# Shaping a nanobody against a loop-rich protein surface

The nanobody covers a patch of loops, with an adjoining helix and strand, where aromatic side chains lie beside charged ones. This surface belongs to a dephospho-CoA kinase/protein folding accessory domain-containing protein, and the sequence shown may be one domain of it.

Target sequence: MDLGVTRGEVVLSEYQESWVKEFDKVKEEILSVTSLSPDNIQHIGSTSIQGLMAKPVIDIAIGVDDYEDMDENFYKSLSGIGIYRLRVERDDEIVLAKFKDNQFQVHTHFIHLVDKNGAKWNELIKFRDYLRKNEDAKLEYMTLKKSLSSLYAEDRAKYTDSKEAFVKSIINKR

Starting nanobody: QVQLVETGGGLVQPGGSLRLSCTASGFSVSYYPSTWYRQAPGKQRELVAVIIFVDGRINYTDSVRGRFTISRDNTKNMVYLQMNSLKPEDTAVYYCNVLTDDSWGQGTQVTVSS

Here is the predicted structure of the unmutated complex.
Amino acid sequence: MDLGVTRGEVVLSEYQESWVKEFDKVKEEILSVTSLSPDNIQHIGSTSIQGLMAKPVIDIAIGVDDYEDMDENFYKSLSGIGIYRLRVERDDEIVLAKFKDNQFQVHTHFIHLVDKNGAKWNELIKFRDYLRKNEDAKLEYMTLKKSLSSLYAEDRAKYTDSKEAFVKSIINKR
Amino acid sequence: QVQLVETGGGLVQPGGSLRLSCTASGFSVSYYPSTWYRQAPGKQRELVAVIIFVDGRINYTDSVRGRFTISRDNTKNMVYLQMNSLKPEDTAVYYCNVLTDDSWGQGTQVTVSS
Repeated sequence: MDLGVTRGEVVLSEYQESWVKEFDKVKEEILSVTSLSPDNIQHIGSTSIQGLMAKPVIDIAIGVDDYEDMDENFYKSLSGIGIYRLRVERDDEIVLAKFKDNQFQVHTHFIHLVDKNGAKWNELIKFRDYLRKNEDAKLEYMTLKKSLSSLYAEDRAKYTDSKEAFVKSIINKR
Repeated sequence: QVQLVETGGGLVQPGGSLRLSCTASGFSVSYYPSTWYRQAPGKQRELVAVIIFVDGRINYTDSVRGRFTISRDNTKNMVYLQMNSLKPEDTAVYYCNVLTDDSWGQGTQVTVSS
């Protein structure tokens, strides 16, 4: 129903068709304030996979030529539509987020700024595309997420870390 | 090393003033919204003030509007909270944050007591 997960919590939602509409809305907002083209912006993660239970948080990839070389005006433009750079250390990406309100406690979107066609971009797209085409893998992932969400309901970091082996196994297929 | 260090807290009488400072090292505050939060004993941490550096928007929670002022000095890589007309209900540990998912500093204690 509603987008958003409180910081530190794990809540799973049944698939919502409105997640694709929300991605499309934010994609258009990003295009309207940047010089990016439509193929620079991709819906990724579990909310991009029809029928897959997911945390109600939209993951978006933005692919650019050099993710570390974006200028201040790029970030200023994104902050104008409520997308703020997060202070987190990540390999091969900068993470930004949109929040439910001005309390900054409930993430509604994560934006992954990466090199287009680089390793991270390819991993994100491969994960999405494989699960879109492979029902058995999608069901396996859903089962794993249900188990981990019960086990780590209040520890989002451990929930995310514990899924990593499955994610890597998908990325390494084909 | 990345650090946020809050200072400037203390004991003050009702009606008094304090200026809190947040010193950032290892990164520039210019890339992120800067916030102050507070947590009173037995209560949840609450937002006090935010400055969105990129467009300069400033918001305050209603209970401090008109009494507190958030500001920033990019040259010193510091964020400030000027607190005037302090009340006993302002007693809390105050934290600065730059919208990270998982880290808070030690905070600085503000105690407003007659």

All structures and verdicts on binding here are computed, and none has been checked by experiment. Numbering runs sequentially along each chain, without an antibody scheme. Each round mutates the baseline, the best design so far, and is judged against it.

## Round 1: D102→Q

Binder D102, in CDR3, only grazes target R7. What happens when D102→Q removes its charge?

Result: The mutation is expected to reduce affinity, and the starting design remains the baseline. The variant cannot be placed reliably on the target, so its contacts offer no explanation. The negative charge may be useful near the target's arginines.

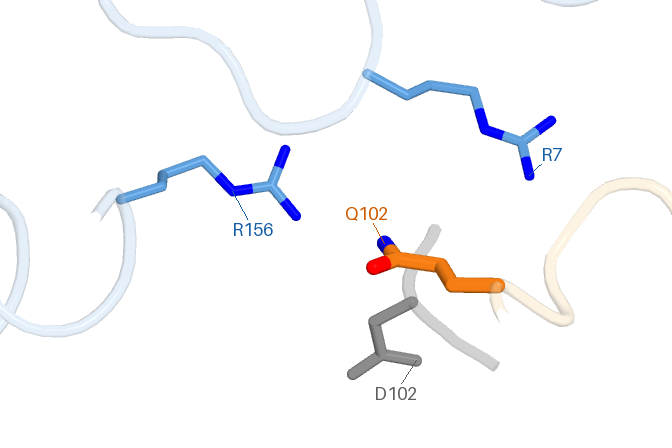
D102→Q is shown with the old side chain in gray, the new one in orange, and target R7 and R156 in blue. Here and below, any dashes link polar atoms that lie close in one sampled model; the text follows the consensus of the predictions, so the two can differ.

## Round 2: Y32→I

Binder Y32, in CDR1, lies against target loop residues R85, L86 and R87. How does Y32→I, which trades the ring for a branched hydrocarbon, fare?

Result: Reduced affinity is expected, and the baseline stands. No dependable binding pose emerges. Isoleucine may be too short to cover the same stretch of loop.

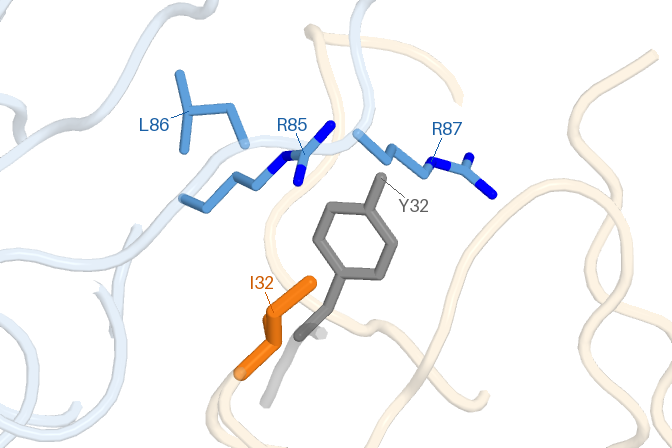
Y32→I is shown beside target R85, L86 and R87.

## Round 3: Y31→F + P33→V

In the binder's CDR1, Y31 brushes target R85 and P33 rests on target Y84. What does Y31→F + P33→V do?

Result: The pair is expected to enhance affinity greatly and enters the baseline. Binder F31 meets E72 and Y75 on the target helix, V33 touches target Y84 and F104, and Y32 gains a hydrogen bond to target R85. Removing a hydroxyl and a rigid proline may let CDR1 settle more closely, though neither mutation can be credited alone.

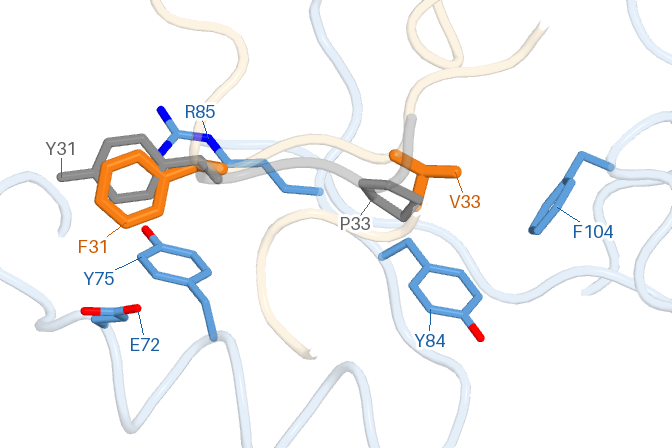
Y31→F + P33→V is shown with target E72, Y75, Y84, R85 and F104.

## Round 4: Y32→I

Binder Y32 now hydrogen-bonds to target R85 while lying along R85, L86 and R87. What does Y32→I do in this setting?

Result: It is again expected to reduce affinity and is dropped. Of those three target residues, I32 reaches only R87. Binder D102 gains contact with target G8, while binder R57 loses a hydrogen bond to target Y84. The tyrosine's breadth and hydroxyl are probably both missed.

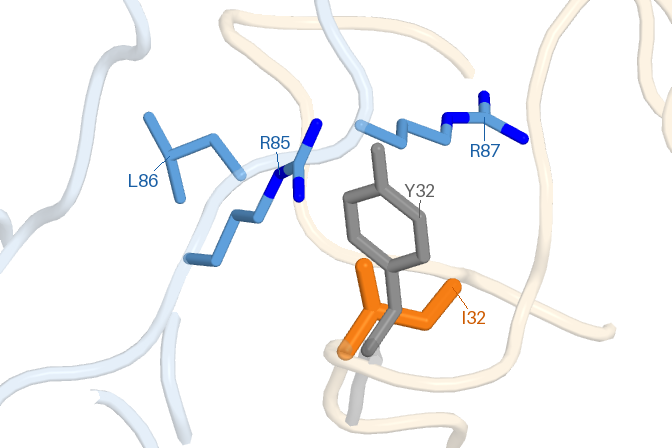
Y32→I appears against target R85, L86 and R87.

## Round 5: V33→K

Binder V33 sits against the rings of target Y84 and F104. What follows when V33→K puts a long, positive side chain there?

Result: A large reduction in affinity is expected, so valine stays. The variant has no trustworthy pose. A plausible cause is that lysine's length and charge suit this aromatic spot poorly.

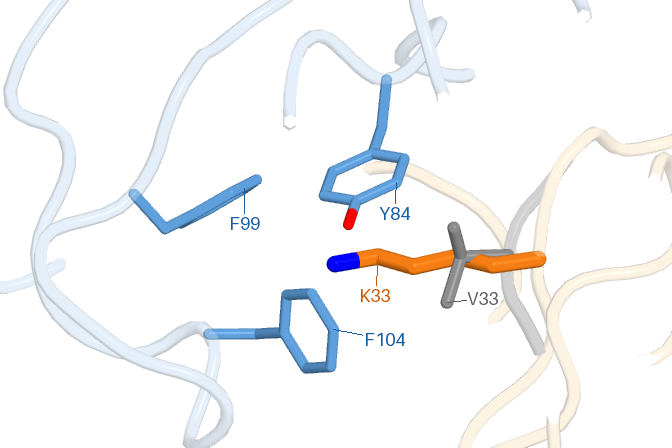
V33→K is laid onto the earlier design's pose, with target Y84, F99 and F104.

## Round 6: Y32→N + N97→Y

Binder Y32 spans target R85 to R87 and hydrogen-bonds to R85, while N97 in CDR3 has only marginal contact with target R7. How does Y32→N + N97→Y compare with the baseline?

Result: Together these mutations are expected to reduce affinity sharply, and neither is kept. The binding geometry is too uncertain to read. The lost ring at 32, the added bulk at 97, or both could be responsible.

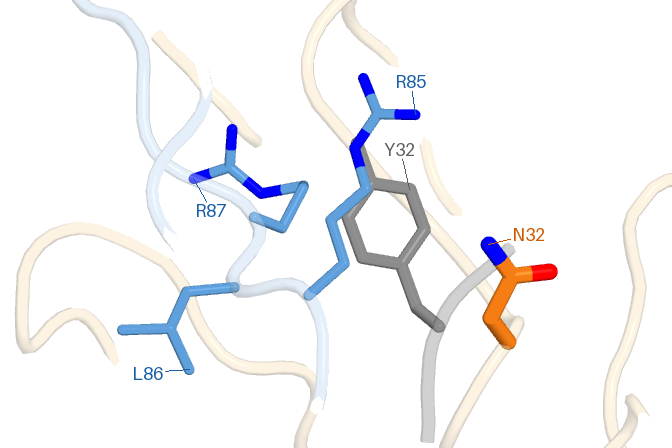
Y32→N is shown near target R85, L86 and R87, with the variant laid onto the earlier design's pose.

## Round 7: T100→G

Binder T100, in CDR3, leans on target R87, and its backbone hydrogen-bonds to target R7. What comes of removing the side chain with T100→G?

Result: The change is expected to enhance affinity and joins the baseline. G100 only skims target L86, R87 and V88, but binder D101 now lies against R87 and forms a salt bridge with it, giving up one with target R156. Binder Y37 loses its hydrogen bond to the backbone of target Q103. Glycine's small size and flexibility probably let CDR3 rearrange around R87, so the benefit may come through a neighbour.

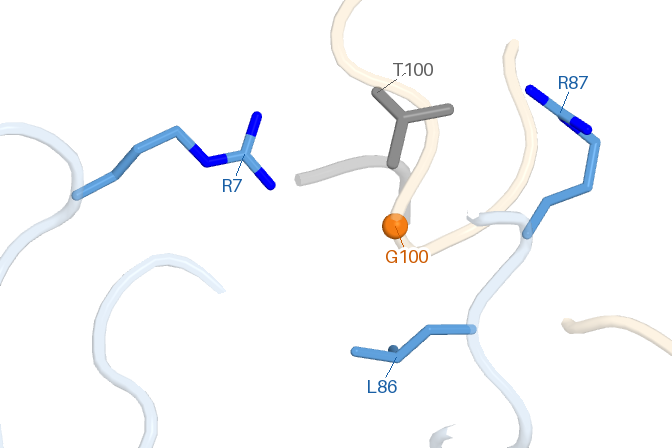
T100→G is shown with target R7, L86 and R87.

## Round 8: I52→E

Binder I52, in CDR2, contacts target Y84. What is the effect of placing an acid there with I52→E?

Result: Predicted affinity is essentially unchanged, and the baseline keeps isoleucine. E52 still touches Y84 and adds a hydrogen bond to it, while binder R57 loses its bond to the backbone of target S79. The gain and loss may cancel.

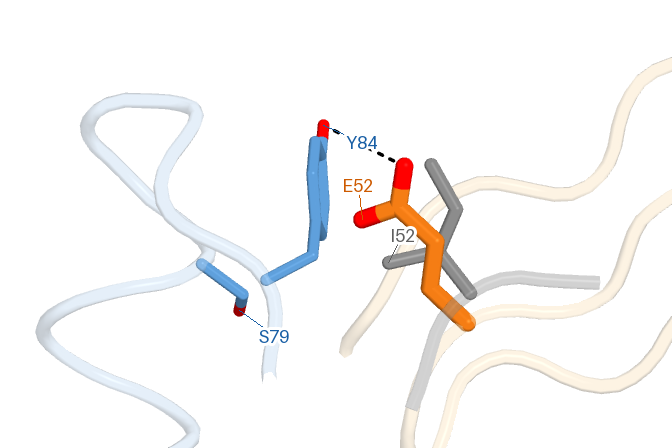
I52→E is shown near target S79 and Y84.

## Round 9: S30→R

Binder S30, in CDR1, makes no lasting contact with the target. Does S30→R make a difference?

Result: Enhanced affinity is expected, and R30 is carried forward. It forms a salt bridge with E72 on the target helix. Arginine's length likely brings a complementary charge to a partner that serine could not reach.

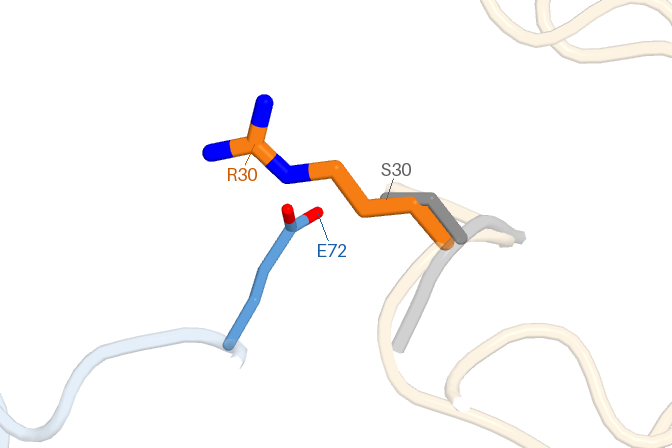
S30→R is shown with target E72.

## Round 10: Y32→Q

Binder Y32 still covers target R85, L86 and R87, with a hydrogen bond to R85. How does the flexible amide of Y32→Q perform?

Result: This mutation is expected to reduce affinity severely and is set aside. Q32 touches target R87 and hydrogen-bonds to its backbone, but leaves R85 and L86. The new bond apparently cannot make up for what the tyrosine supplied.

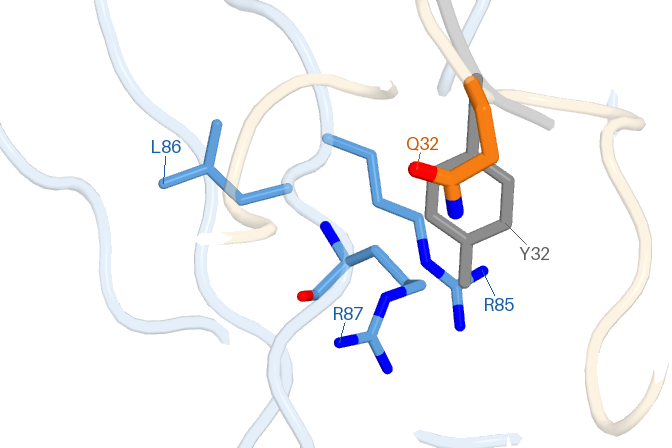
Y32→Q is drawn beside target R85, L86 and R87.

## Round 11: V33→F

In the present baseline, binder V33 rests on target Y84. What happens when V33→F introduces an aromatic ring?

Result: Affinity is expected to fall steeply, so the baseline is unchanged. F33 contacts target F104 instead of Y84. Binder F27, F31 and L99 lose their respective contacts with target R87, E72 and Y84, and binder R30 comes near the like charge of target R85. Binder Y37 does gain contact with target Q105 and a hydrogen bond to the Q103 backbone. Such scattered changes suggest that the bulky ring shifts the whole nanobody.

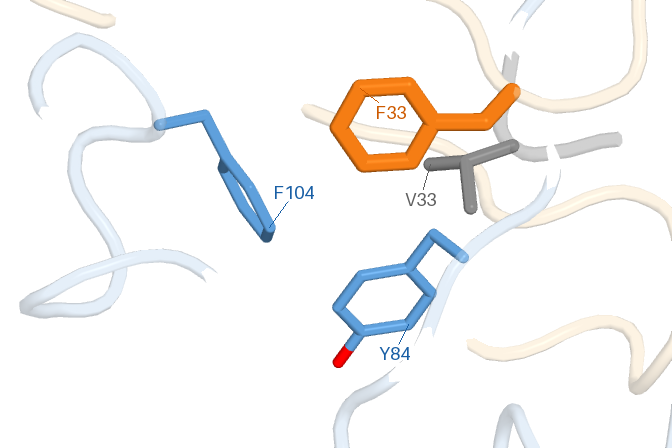
V33→F is shown with target Y84 and F104.

## Round 12: V29→I + F53→L

Neither binder V29 in CDR1 nor F53 in CDR2 touches the target consistently. What does V29→I + F53→L bring?

Result: The combination is expected to enhance affinity and becomes the baseline. The new residues make no steady contact either, so contacts do not explain the gain. An effect on loop shape is possible, from either mutation or both.

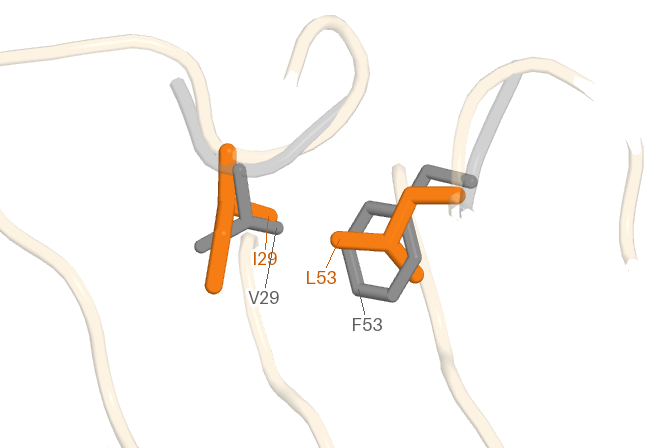
V29→I + F53→L is shown with no target residue close enough to draw.

## Round 13: Y32→L + G100→I

Binder Y32 lies along target R85 to R87 and hydrogen-bonds to R85, while G100 lightly brushes target L86 to V88. How does Y32→L + G100→I turn out?

Result: Greatly reduced affinity is expected, and both mutations are discarded. L32 still touches R85, L86 and R87 but lacks the hydrogen bond, and I100 merely grazes target R7. Binder D101 returns to its bonds with target R7 and R156. Target R87 loses its contact with binder V98 and its backbone-to-backbone hydrogen bond with binder L99, and binder D55 leaves target K76. Bulk at 100 may undo the CDR3 arrangement that glycine allowed, but the two effects cannot be separated.

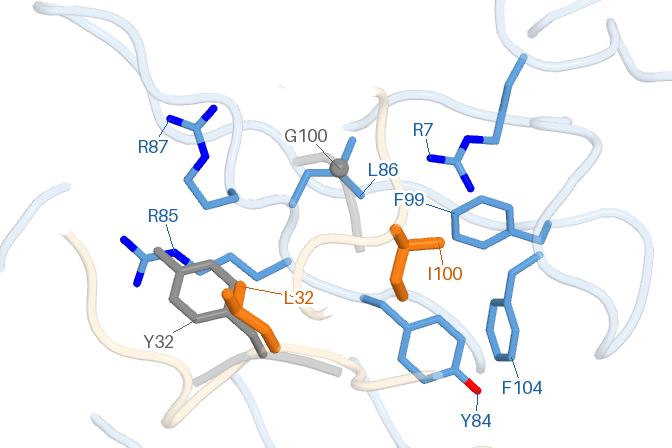
Y32→L + G100→I is shown with target R7, Y84, R85, L86, R87, F99 and F104.

## Round 14: Y32→W

Binder Y32 offers target R85, L86 and R87 an aromatic surface, plus a hydrogen bond to R85. What does the larger ring system of Y32→W do?

Result: Tryptophan is expected to reduce affinity markedly, and tyrosine stays. W32 touches the same residues without the hydrogen bond. Binder F31 also loses target Y75, and binder D101 loses its salt bridge with target R87. Aromatic character alone seems insufficient, and tyrosine's size and hydroxyl probably matter too.

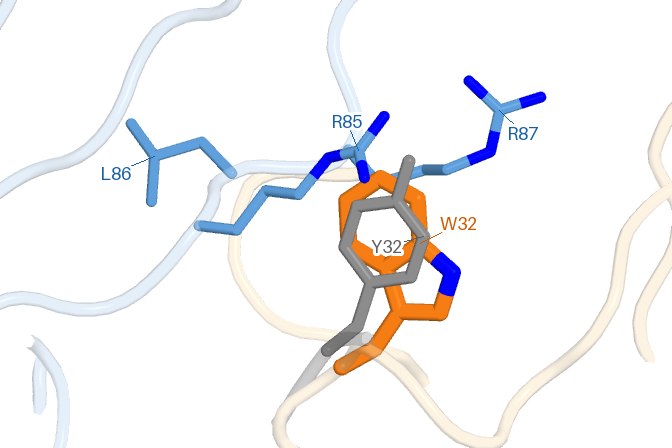
Y32→W appears with target R85, L86 and R87.

## Round 15: R30→K + D55→G

Binder R30 lies against target E72 in a salt bridge, while D55 in CDR2 touches target K76 and hydrogen-bonds to target S79. What is the effect of R30→K + D55→G?

Result: Affinity is expected to stay about level, and the baseline is retained. K30 touches E72 without the salt bridge, and G55 has no stable contact. Binder L53 now meets target Y75, K76 and S79, while binder V54 leaves Y75. The new packing along the helix may offset the lost polar bonds.

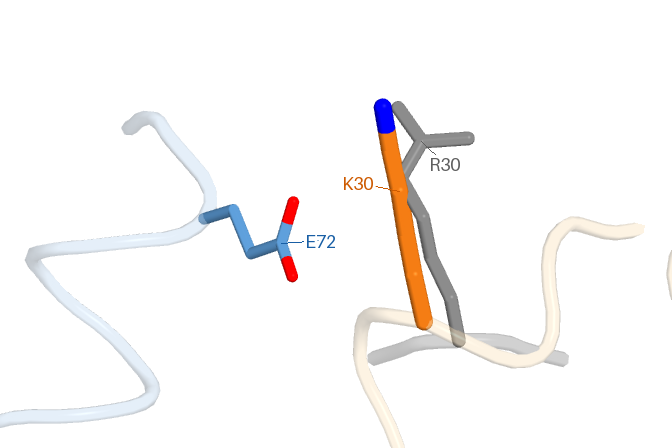
R30→K is shown beside target E72.

## Round 16: S28→N + S34→L

Binder S28 and S34, both in CDR1, have no persistent contact with the target. What does S28→N + S34→L bring?

Result: No appreciable change in affinity is expected, and the pair is not adopted. Neither new residue engages the target. Binder framework residue L47 loses contact with target Q103, apparently at little net cost.

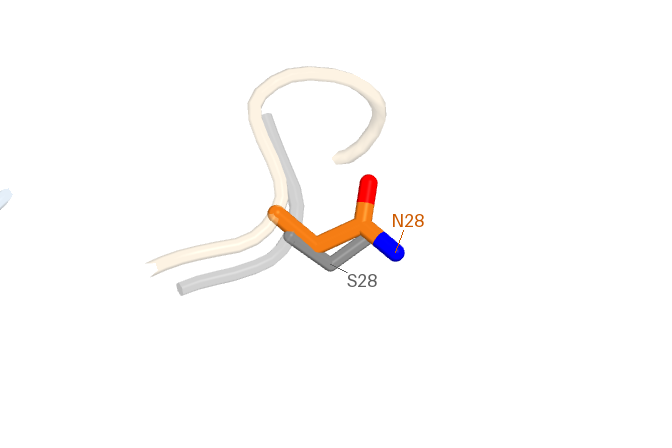
S28→N is shown with no target residue near enough to draw.

## The best design

The best design is the baseline set in round 12, carrying V29→I + S30→R + Y31→F + P33→V + F53→L + T100→G. Together these mutations are expected to enhance affinity greatly over the start, and the interface is predicted with confidence.

Final nanobody: QVQLVETGGGLVQPGGSLRLSCTASGFSIRFYVSTWYRQAPGKQRELVAVIILVDGRINYTDSVRGRFTISRDNTKNMVYLQMNSLKPEDTAVYYCNVLGDDSWGQGTQVTVSS

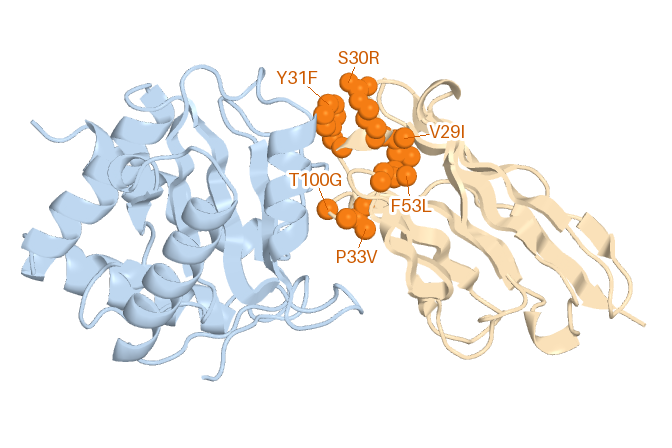
The whole final complex is shown with the target in pale blue, the binder in pale orange, and side chains that differ from the start as orange spheres.

## What this target wants from a binder

The predictions favor a close hold on the target loop from Y84 to R87. Tyrosine at binder position 32 covers R85 to R87 and hydrogen-bonds to R85, and every variant replacing it fares worse. Binder V2, F27 and V98 surround target R87, with L99 bonding to its backbone and D101 pairing with its charge. Glycine at 100 appears to make room for this arrangement.

At the target's aromatic patch of Y84, F99 and F104, the predictions favor modest aliphatic side chains, supplied by binder V33, V50, I52 and L99, although position 52 also accepts glutamate. Nearby, binder framework residue Y37 hydrogen-bonds to target Q105.

Along the target helix, the favored design sets hydrophobic F31 and V54 against target Y75, and R30 opposite target E72. Binder D55 and R57 hydrogen-bond to target S79, though polar bonds in this region seem exchangeable for other contacts. Binder I29 and L53 are favored as a pair despite making no steady contact.

The predictions argue against replacing binder Y32, putting lysine or a bulky ring at 33, or swapping D102 for glutamine. Bulk at 97 or 100 is also suspect, but is tested only alongside the loss of Y32.